The target is a PF06114 domain protein from Actinomycetaceae, and the sequence shown may be just one domain of it. The starting design is a minibinder of 64 residues. All structures and outcomes here come from a structure prediction model, and real binding may differ.

Target: MRLVDEAMREGVRVEHARLEGREACWDAASGTVWIDVGLGERAAAAALAHELEHVRRGDTGPQRLGVERLIDEHVARRFIDPGWYARAESLVGPDPDLIADELDLPPWVVEAWQRWVRWGSLTMRPPFRSSVLPSKF

Starting design: MTKEEMEAVADEIREYWKDEPDEIKIDVSENSINVSLPSDIVDLLEEFGIVGDNPELPIRFNKL

Co-folded model of the target and the binder:
């Protein structure tokens, strides 16, 4: 499902503006998700996906850091293909900024994906560990 | 799994949550690694399908 269709299903408007220091925000009072006009297409999509998780949760104010991190990790699973990640890492190494340049994604998406992989390697059954870990693991 | 092995896993879980140290409590008992987290965190882990399911690791998640 496209992100636009998801926003429509939630009954929210998506608007673009200069947000000065933020990529996006969810304004529950107006029913609007705001996306910074300076973002490239993939960065804007990731930011929208993040805010839509807040919409689905019914969040109206600040959330604990752990909530924000888990939402980021969930979004990253949507935007990163494990095969493309493995290729990027083999080309430029494990630095998330360099990998983000290779994948045309914001660094925070790559950082979140790396955290999710680490969590899975600690806590999930062997099929996870063999199917998603980078080749160096 | 030995207690030493369980303590090592517990240490890695603490490292994963290091930016929120006051929001996690980990206790290693004879037979389990007990990880206690705020209820909204546990709910998200379950919703996003990232709650540990490895039967070879005796990890139990609890709500604070």

The binder's second helix lays I41, L44, L45 and F48 against a helical patch of the target that includes V67, L70, I71 and H74. From the first helix, binder Y16 and W17 reach target W119. Binder E23 and D40 form salt bridges with target R64, while a binder loop and strand meet target T123 to R125.

Each variant is made from the best design so far, the incumbent, and compared with it. Its swaps carry forward only if it comes out ahead.

## Positions 57 and 59

Binder L57, in a loop, and I59, in the third strand, both rest on target T123. What does L57E/I59S do?

Prediction: The variant comes out behind. Neither new residue keeps a steady contact, and the binder shifts its pose. Removing both hydrophobic side chains probably loosens this edge of the interface.

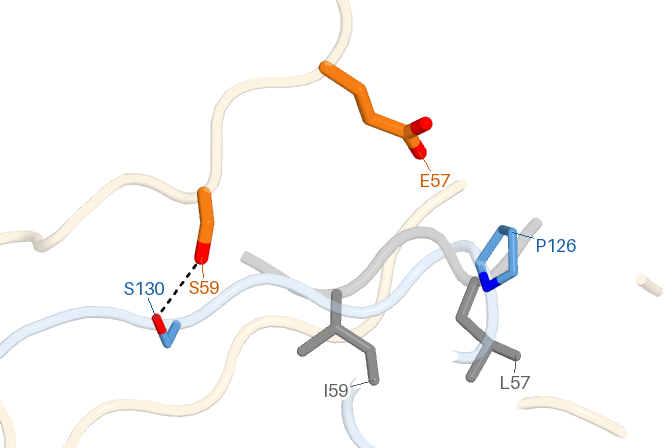
L57E/I59S near target P126 and S130, with the old binder laid onto the new pose; old side chains are gray, new ones orange and target residues blue. Here and below, any dashes link polar atoms that lie close in one sampled model; a bond that most other predictions lack is treated as absent in the text.

## Positions 16 and 20

Binder Y16 hydrogen-bonds to target R69 and E73 and packs against R115 and W119, while loop residue E20 meets target L65 and G66. How does Y16R/E20D fare?

Prediction: It finishes about level. R16 forms a salt bridge with target E73 but sits near the like-charged R115, and the shorter D20 only grazes the target. Gains and losses may cancel.

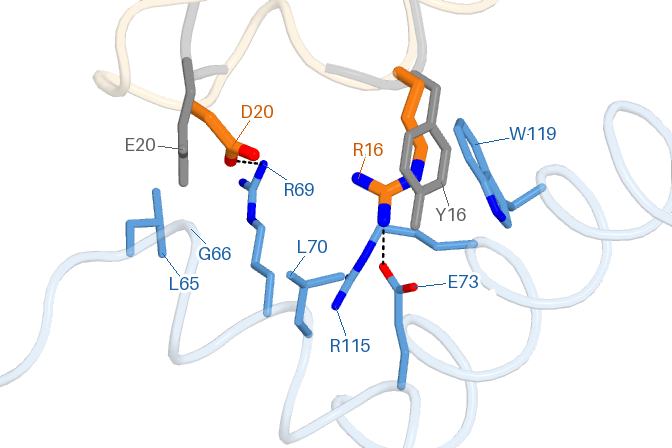
Y16R/E20D with target L65, G66, R69, E73, R115 and W119.

## Positions 45 and 53

Binder L45 touches target L70 and W119. Loop residue D53 bonds to the backbone of target T123 and pairs with R125. What follows from L45E/D53V?

Prediction: The pair is computed to be unfavorable. E45 keeps only target L70, and V53 just brushes T123. The lost loop bonds or the charge beside a hydrophobic patch could be responsible.

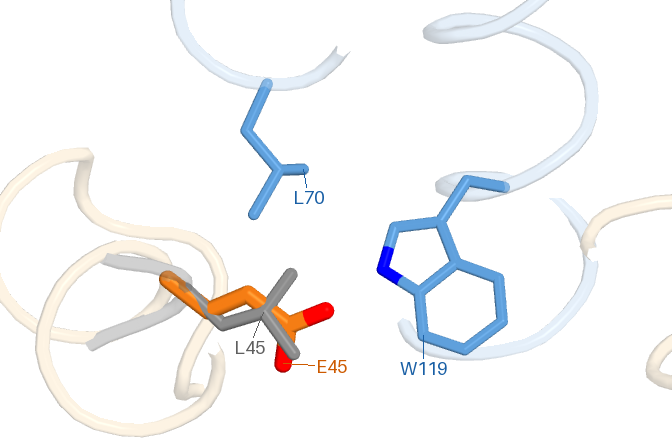
L45E with target L70 and W119.

## Positions 44 and 45

Binder L44 lies against target R57, V67 and L70, and L45 against L70 and W119. What happens with the larger rings of L44Y/L45W?

Prediction: The variant falls behind. Y44 hydrogen-bonds to target E53 and W45 keeps the leucine's partners, but binder W17 loses target W119 and I41 loses V67. The added bulk may displace neighbors.

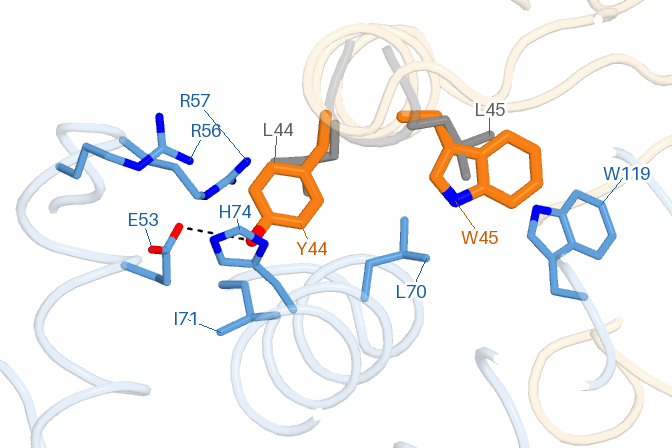
L44Y/L45W with target E53, R57, L70, I71 and W119.

## Positions 41 and 45

Binder I41 fits against target R64, G66, V67 and L70, a helical turn from L45 and its contacts with L70 and W119. What about I41L/L45K?

Prediction: There is little change. L41 keeps its partners except target L70, which K45 still touches. Leucine preserves the hydrophobic character, and lysine's long carbon chain may partly stand in for the old side chain.

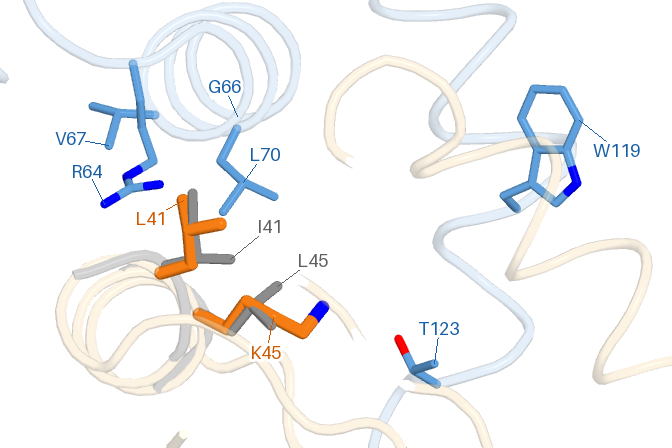
I41L/L45K with target R64, G66, V67, L70 and W119.

## Positions 20 and 40

Binder E20 contacts target L65 and G66, and D40, in the second helix, pairs with target R64. Does E20S/D40E make a difference?

Prediction: The two designs are roughly even. S20 still touches target L65, while E40 bridges to both R57 and R64 and meets V67. Either acid seems to suit position 40 beside these arginines.

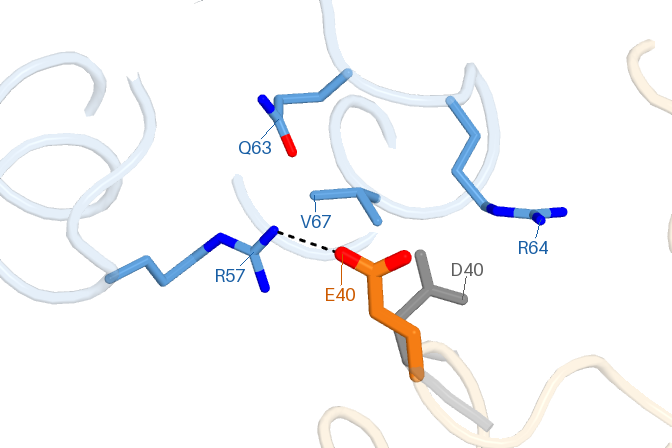
D40E with target R57, R64 and V67.

## Position 54

Binder N54 sits in a loop against target M124 and R125. What is the effect of N54S?

Prediction: The swap comes out ahead and is carried into the new incumbent. S54 has no steady target contact, but binder W17 now reaches target G66 and L70, and Y16 packs against E73. A smaller residue may let the binder settle differently, though the local contacts do not explain the gain.

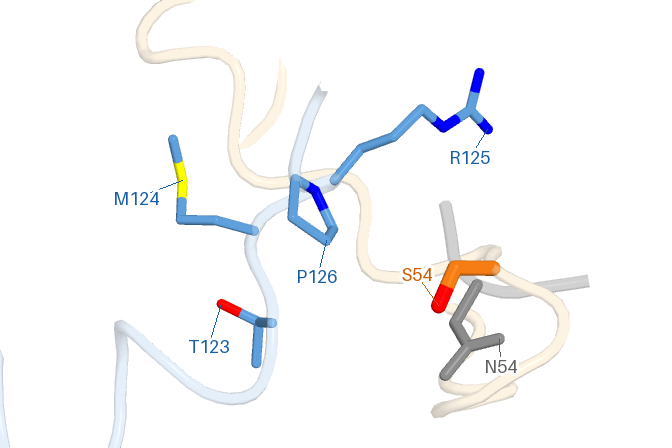
N54S with target T123, M124, R125 and P126.

## Position 19

In the incumbent, binder loop residue D19 forms a salt bridge with target R69. How does the longer acid of D19E compare?

Prediction: It makes no clear difference. E19 keeps the bridge and also touches target L65. The flexible arginine can probably accommodate either length.

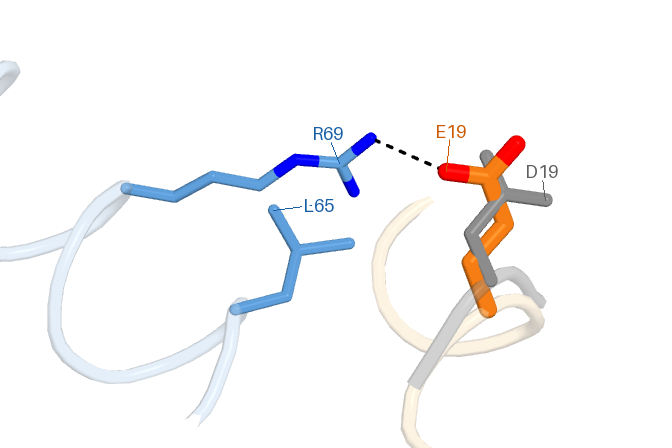
D19E with target L65 and R69.

## Position 17

Binder W17 now touches target G66, L70 and W119. Where does W17M leave the design?

Prediction: It ends up behind. M17 holds only target W119, the pose shifts, and binder Y16 loses its hydrogen bonds to target R69 and E73. A flexible chain may brace the first helix less well than an aromatic ring.

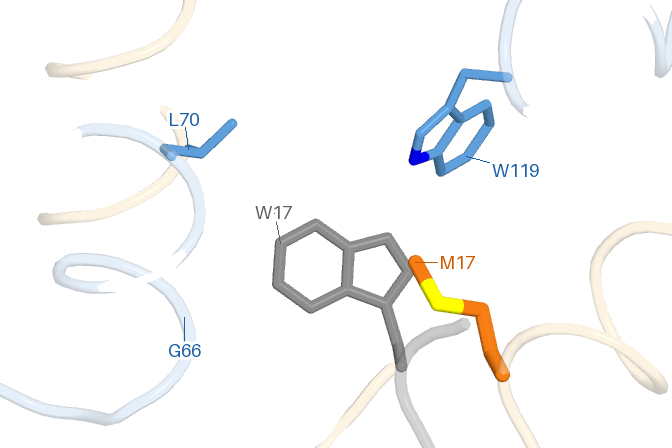
W17M with target G66, L70 and W119.

## Positions 17 and 61

Binder W17 spans target G66, L70 and W119, while F61, in the third strand, rests on target T123. What comes of W17F/F61M?

Prediction: The combination is computed to be unfavorable. Both new residues touch target W119, and binder E20, D40 and I41 lose their packing against target R64. That loss may matter, but neither swap can be singled out.

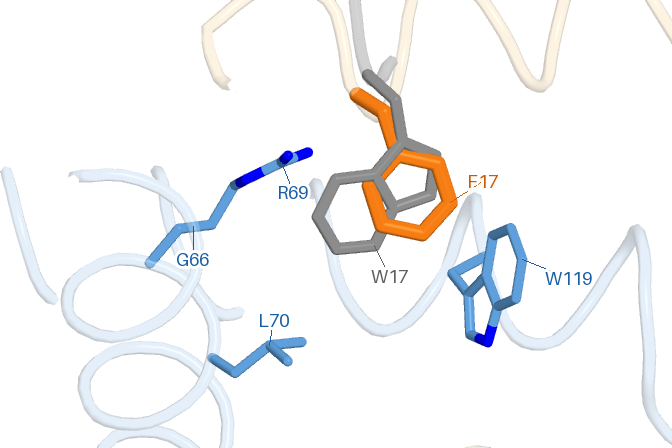
W17F with target G66, R69, L70 and W119.

## Positions 48 and 56

Binder F48 nestles among target E53, L70, I71 and H74, whereas binder loop residue E56 has no steady partner. How does F48K/E56V turn out?

Prediction: It comes out far behind. K48 forms a salt bridge with target E53 and keeps H74 but loses L70 and I71, and V56 touches target P126. The charge pair probably cannot replace the ring's hydrophobic packing, although V56 may contribute to the drop.

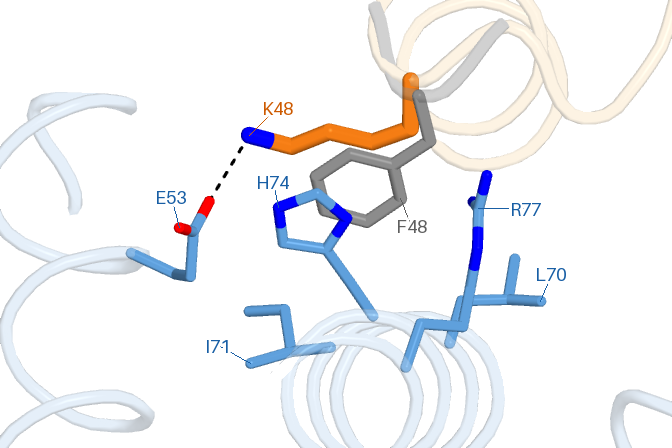
F48K with target E53, L70, I71, H74 and R77.

## Positions 9 and 17

Binder V9, in the first helix, has no steady target contact, and W17 meets target G66, L70 and W119. What does V9I/W17F bring?

Prediction: The variant is about even with the incumbent. I9 grazes target L122 and F17 keeps W119. The smaller ring appears acceptable here, which hints that F61M was the costly half of the earlier pair.

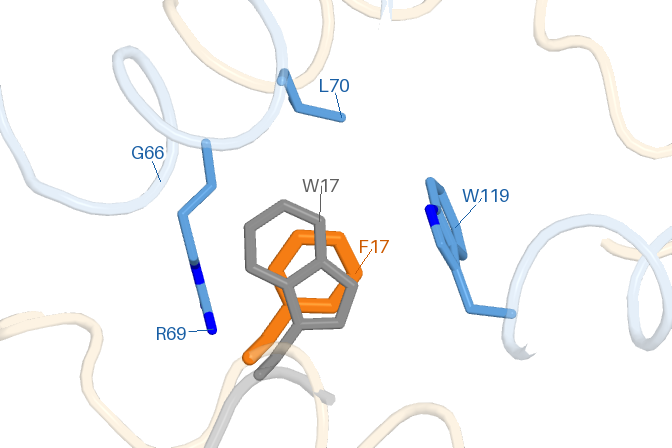
W17F with target G66, R69, L70 and W119.

## Position 45

Binder L45 still lies against target L70 and W119. What does L45F do on its own?

Prediction: The swap is computed to be unfavorable. F45 keeps target L70 but loses W119, with no contacts changing elsewhere. A rigid ring may fit this space less well than leucine does.

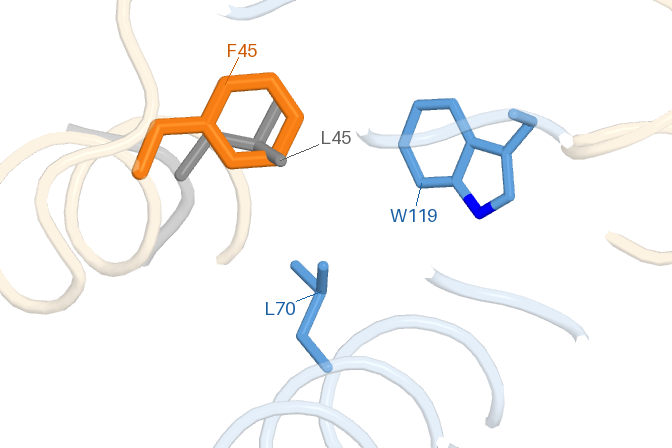
L45F with target L70 and W119.

## Positions 19 and 48

Binder D19 pairs with target R69, and F48 covers target E53, L70, I71 and H74. How does D19V/F48N compare?

Prediction: It lands behind. V19 has no steady contact. N48 touches target H74 and hydrogen-bonds to L70, R77 and W116, but no longer packs against L70 or I71. These polar bonds seem not to repay the loss of both ring and salt bridge.

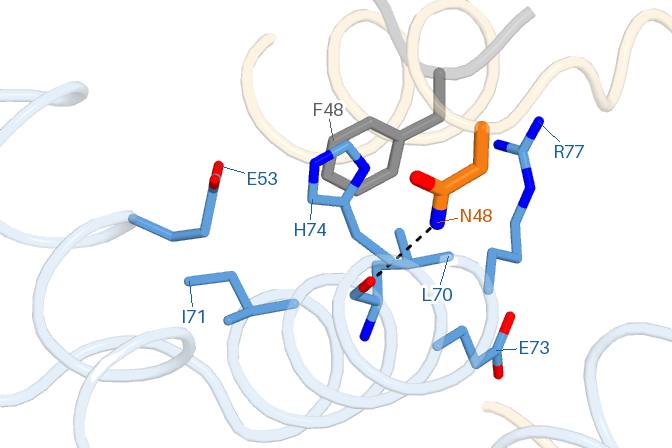
F48N with target E53, L70, I71, H74 and R77.

## Position 41

Binder I41 contacts target R64, G66, V67 and L70. What happens with the polar swap I41Q?

Prediction: The variant comes out behind. Q41 touches only target G66, and binder W17 loses target G66 and L70. An amide is probably a poor match for this largely nonpolar surface.

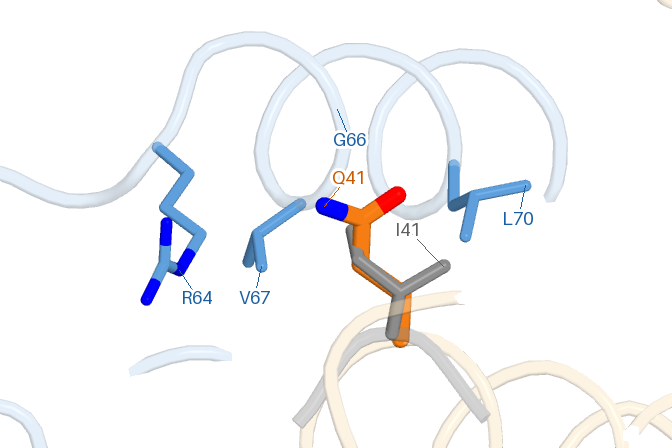
I41Q with target R64, G66, V67 and L70.

## Positions 40 and 53

Binder D40 packs and pairs with target R64, while D53 in this incumbent only brushes target R125. What is the result of D40G/D53A?

Prediction: Together the swaps are unfavorable. G40 just grazes target R57, and A53 has no steady contact. The lost salt bridge is a plausible cause, and glycine also tends to destabilize helices.

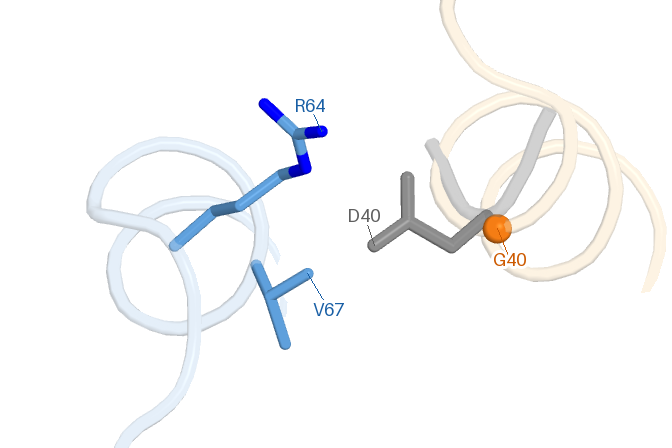
D40G with target R64 and V67.

## Position 48

The ring of binder F48 meets target E53, L70, I71 and H74. How does F48T fare alone?

Prediction: It falls behind. T48 touches target H74 and makes a backbone hydrogen bond with R77, while binder I50 picks up target L70 and H74. Threonine is probably too small and polar to cover the patch the ring leaves open.

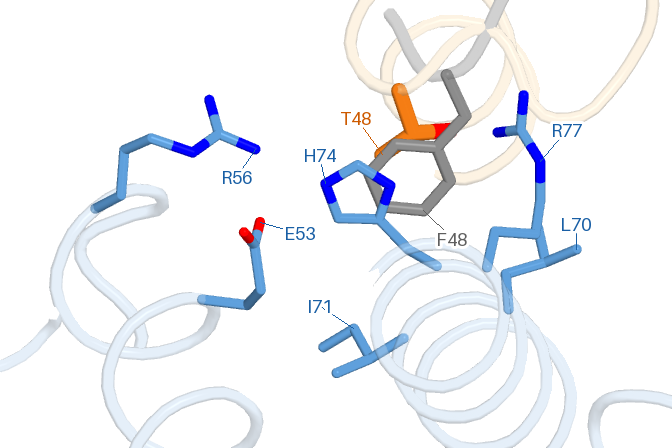
F48T with target E53, L70, I71, H74 and R77.

## Positions 17 and 22

Binder W17 touches target G66, L70 and W119, and loop residue D22 forms a salt bridge with target R64. What does W17F/D22Q do?

Prediction: The variant comes out far ahead and becomes the incumbent, with both swaps kept. F17 holds target W119, and Q22 has no steady contact. Binder V9, Y16 and P21 gain packing against target L122, L70 and R64, respectively. The first helix and its loop may sit better. Since W17F brought no gain with other partners, D22Q or the combination may be responsible, but neither swap was tried alone.

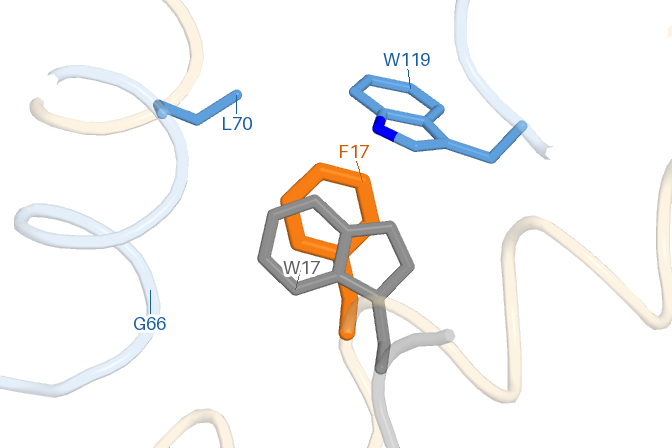
W17F with target G66, L70 and W119.

## Position 61

Binder F61 rests against target T123. What does the added hydroxyl of F61Y change?

Prediction: The swap is computed to be unfavorable. Y61 makes only glancing contact with target T123, and binder D53 loses its backbone bond to T123 and its packing against R125. The hydroxyl may disturb the nearby loop.

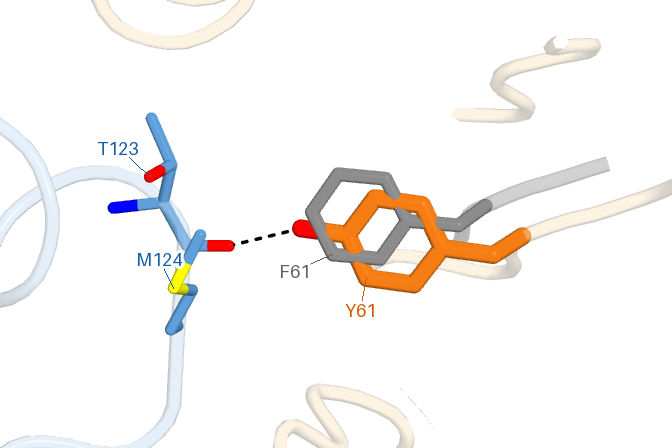
F61Y with target T123 and M124.

## The resulting design

The best design overall carries W17F/D22Q/N54S. It comes out far ahead of the start in the prediction, and its interface is modelled with confidence.

Final design: MTKEEMEAVADEIREYFKDEPQEIKIDVSENSINVSLPSDIVDLLEEFGIVGDSPELPIRFNKL

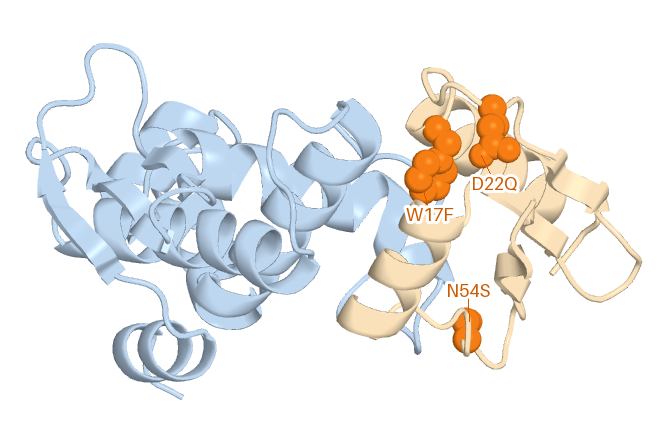
The final complex, with the target pale blue, the binder pale orange and the side chains that differ from the start as orange spheres.

## What does this target want from a binder?

The predictions favor a hydrophobic helix face over target V67, L70, I71 and H74. That means isoleucine or leucine at binder position 41, leucines at 44 and 45, and phenylalanine at 48, where every variant with a replacement falls behind. They disfavor glutamine at 41 and aromatic bulk at 45, although lysine at 45 is tolerated alongside I41L.

Against target W119, they favor an aromatic ring at binder position 17 over methionine, with Y16 beside it bonding to target R69 and E73. Near target T123, they favor keeping the binder's hydrophobic L57, I59 and F61, where even an added hydroxyl at 61 is costly.

At the edges, the computed results support an acid at binder position 40 facing target R64 and aspartate at 53 facing R125, though these were changed only in paired swaps. Serine at 54 and glutamine at 22, the latter together with F17, belong to the favored design without steadily touching the target. Extra salt bridges or hydrogen bonds bring no predicted advantage in these variants when they come at the expense of the central hydrophobic packing.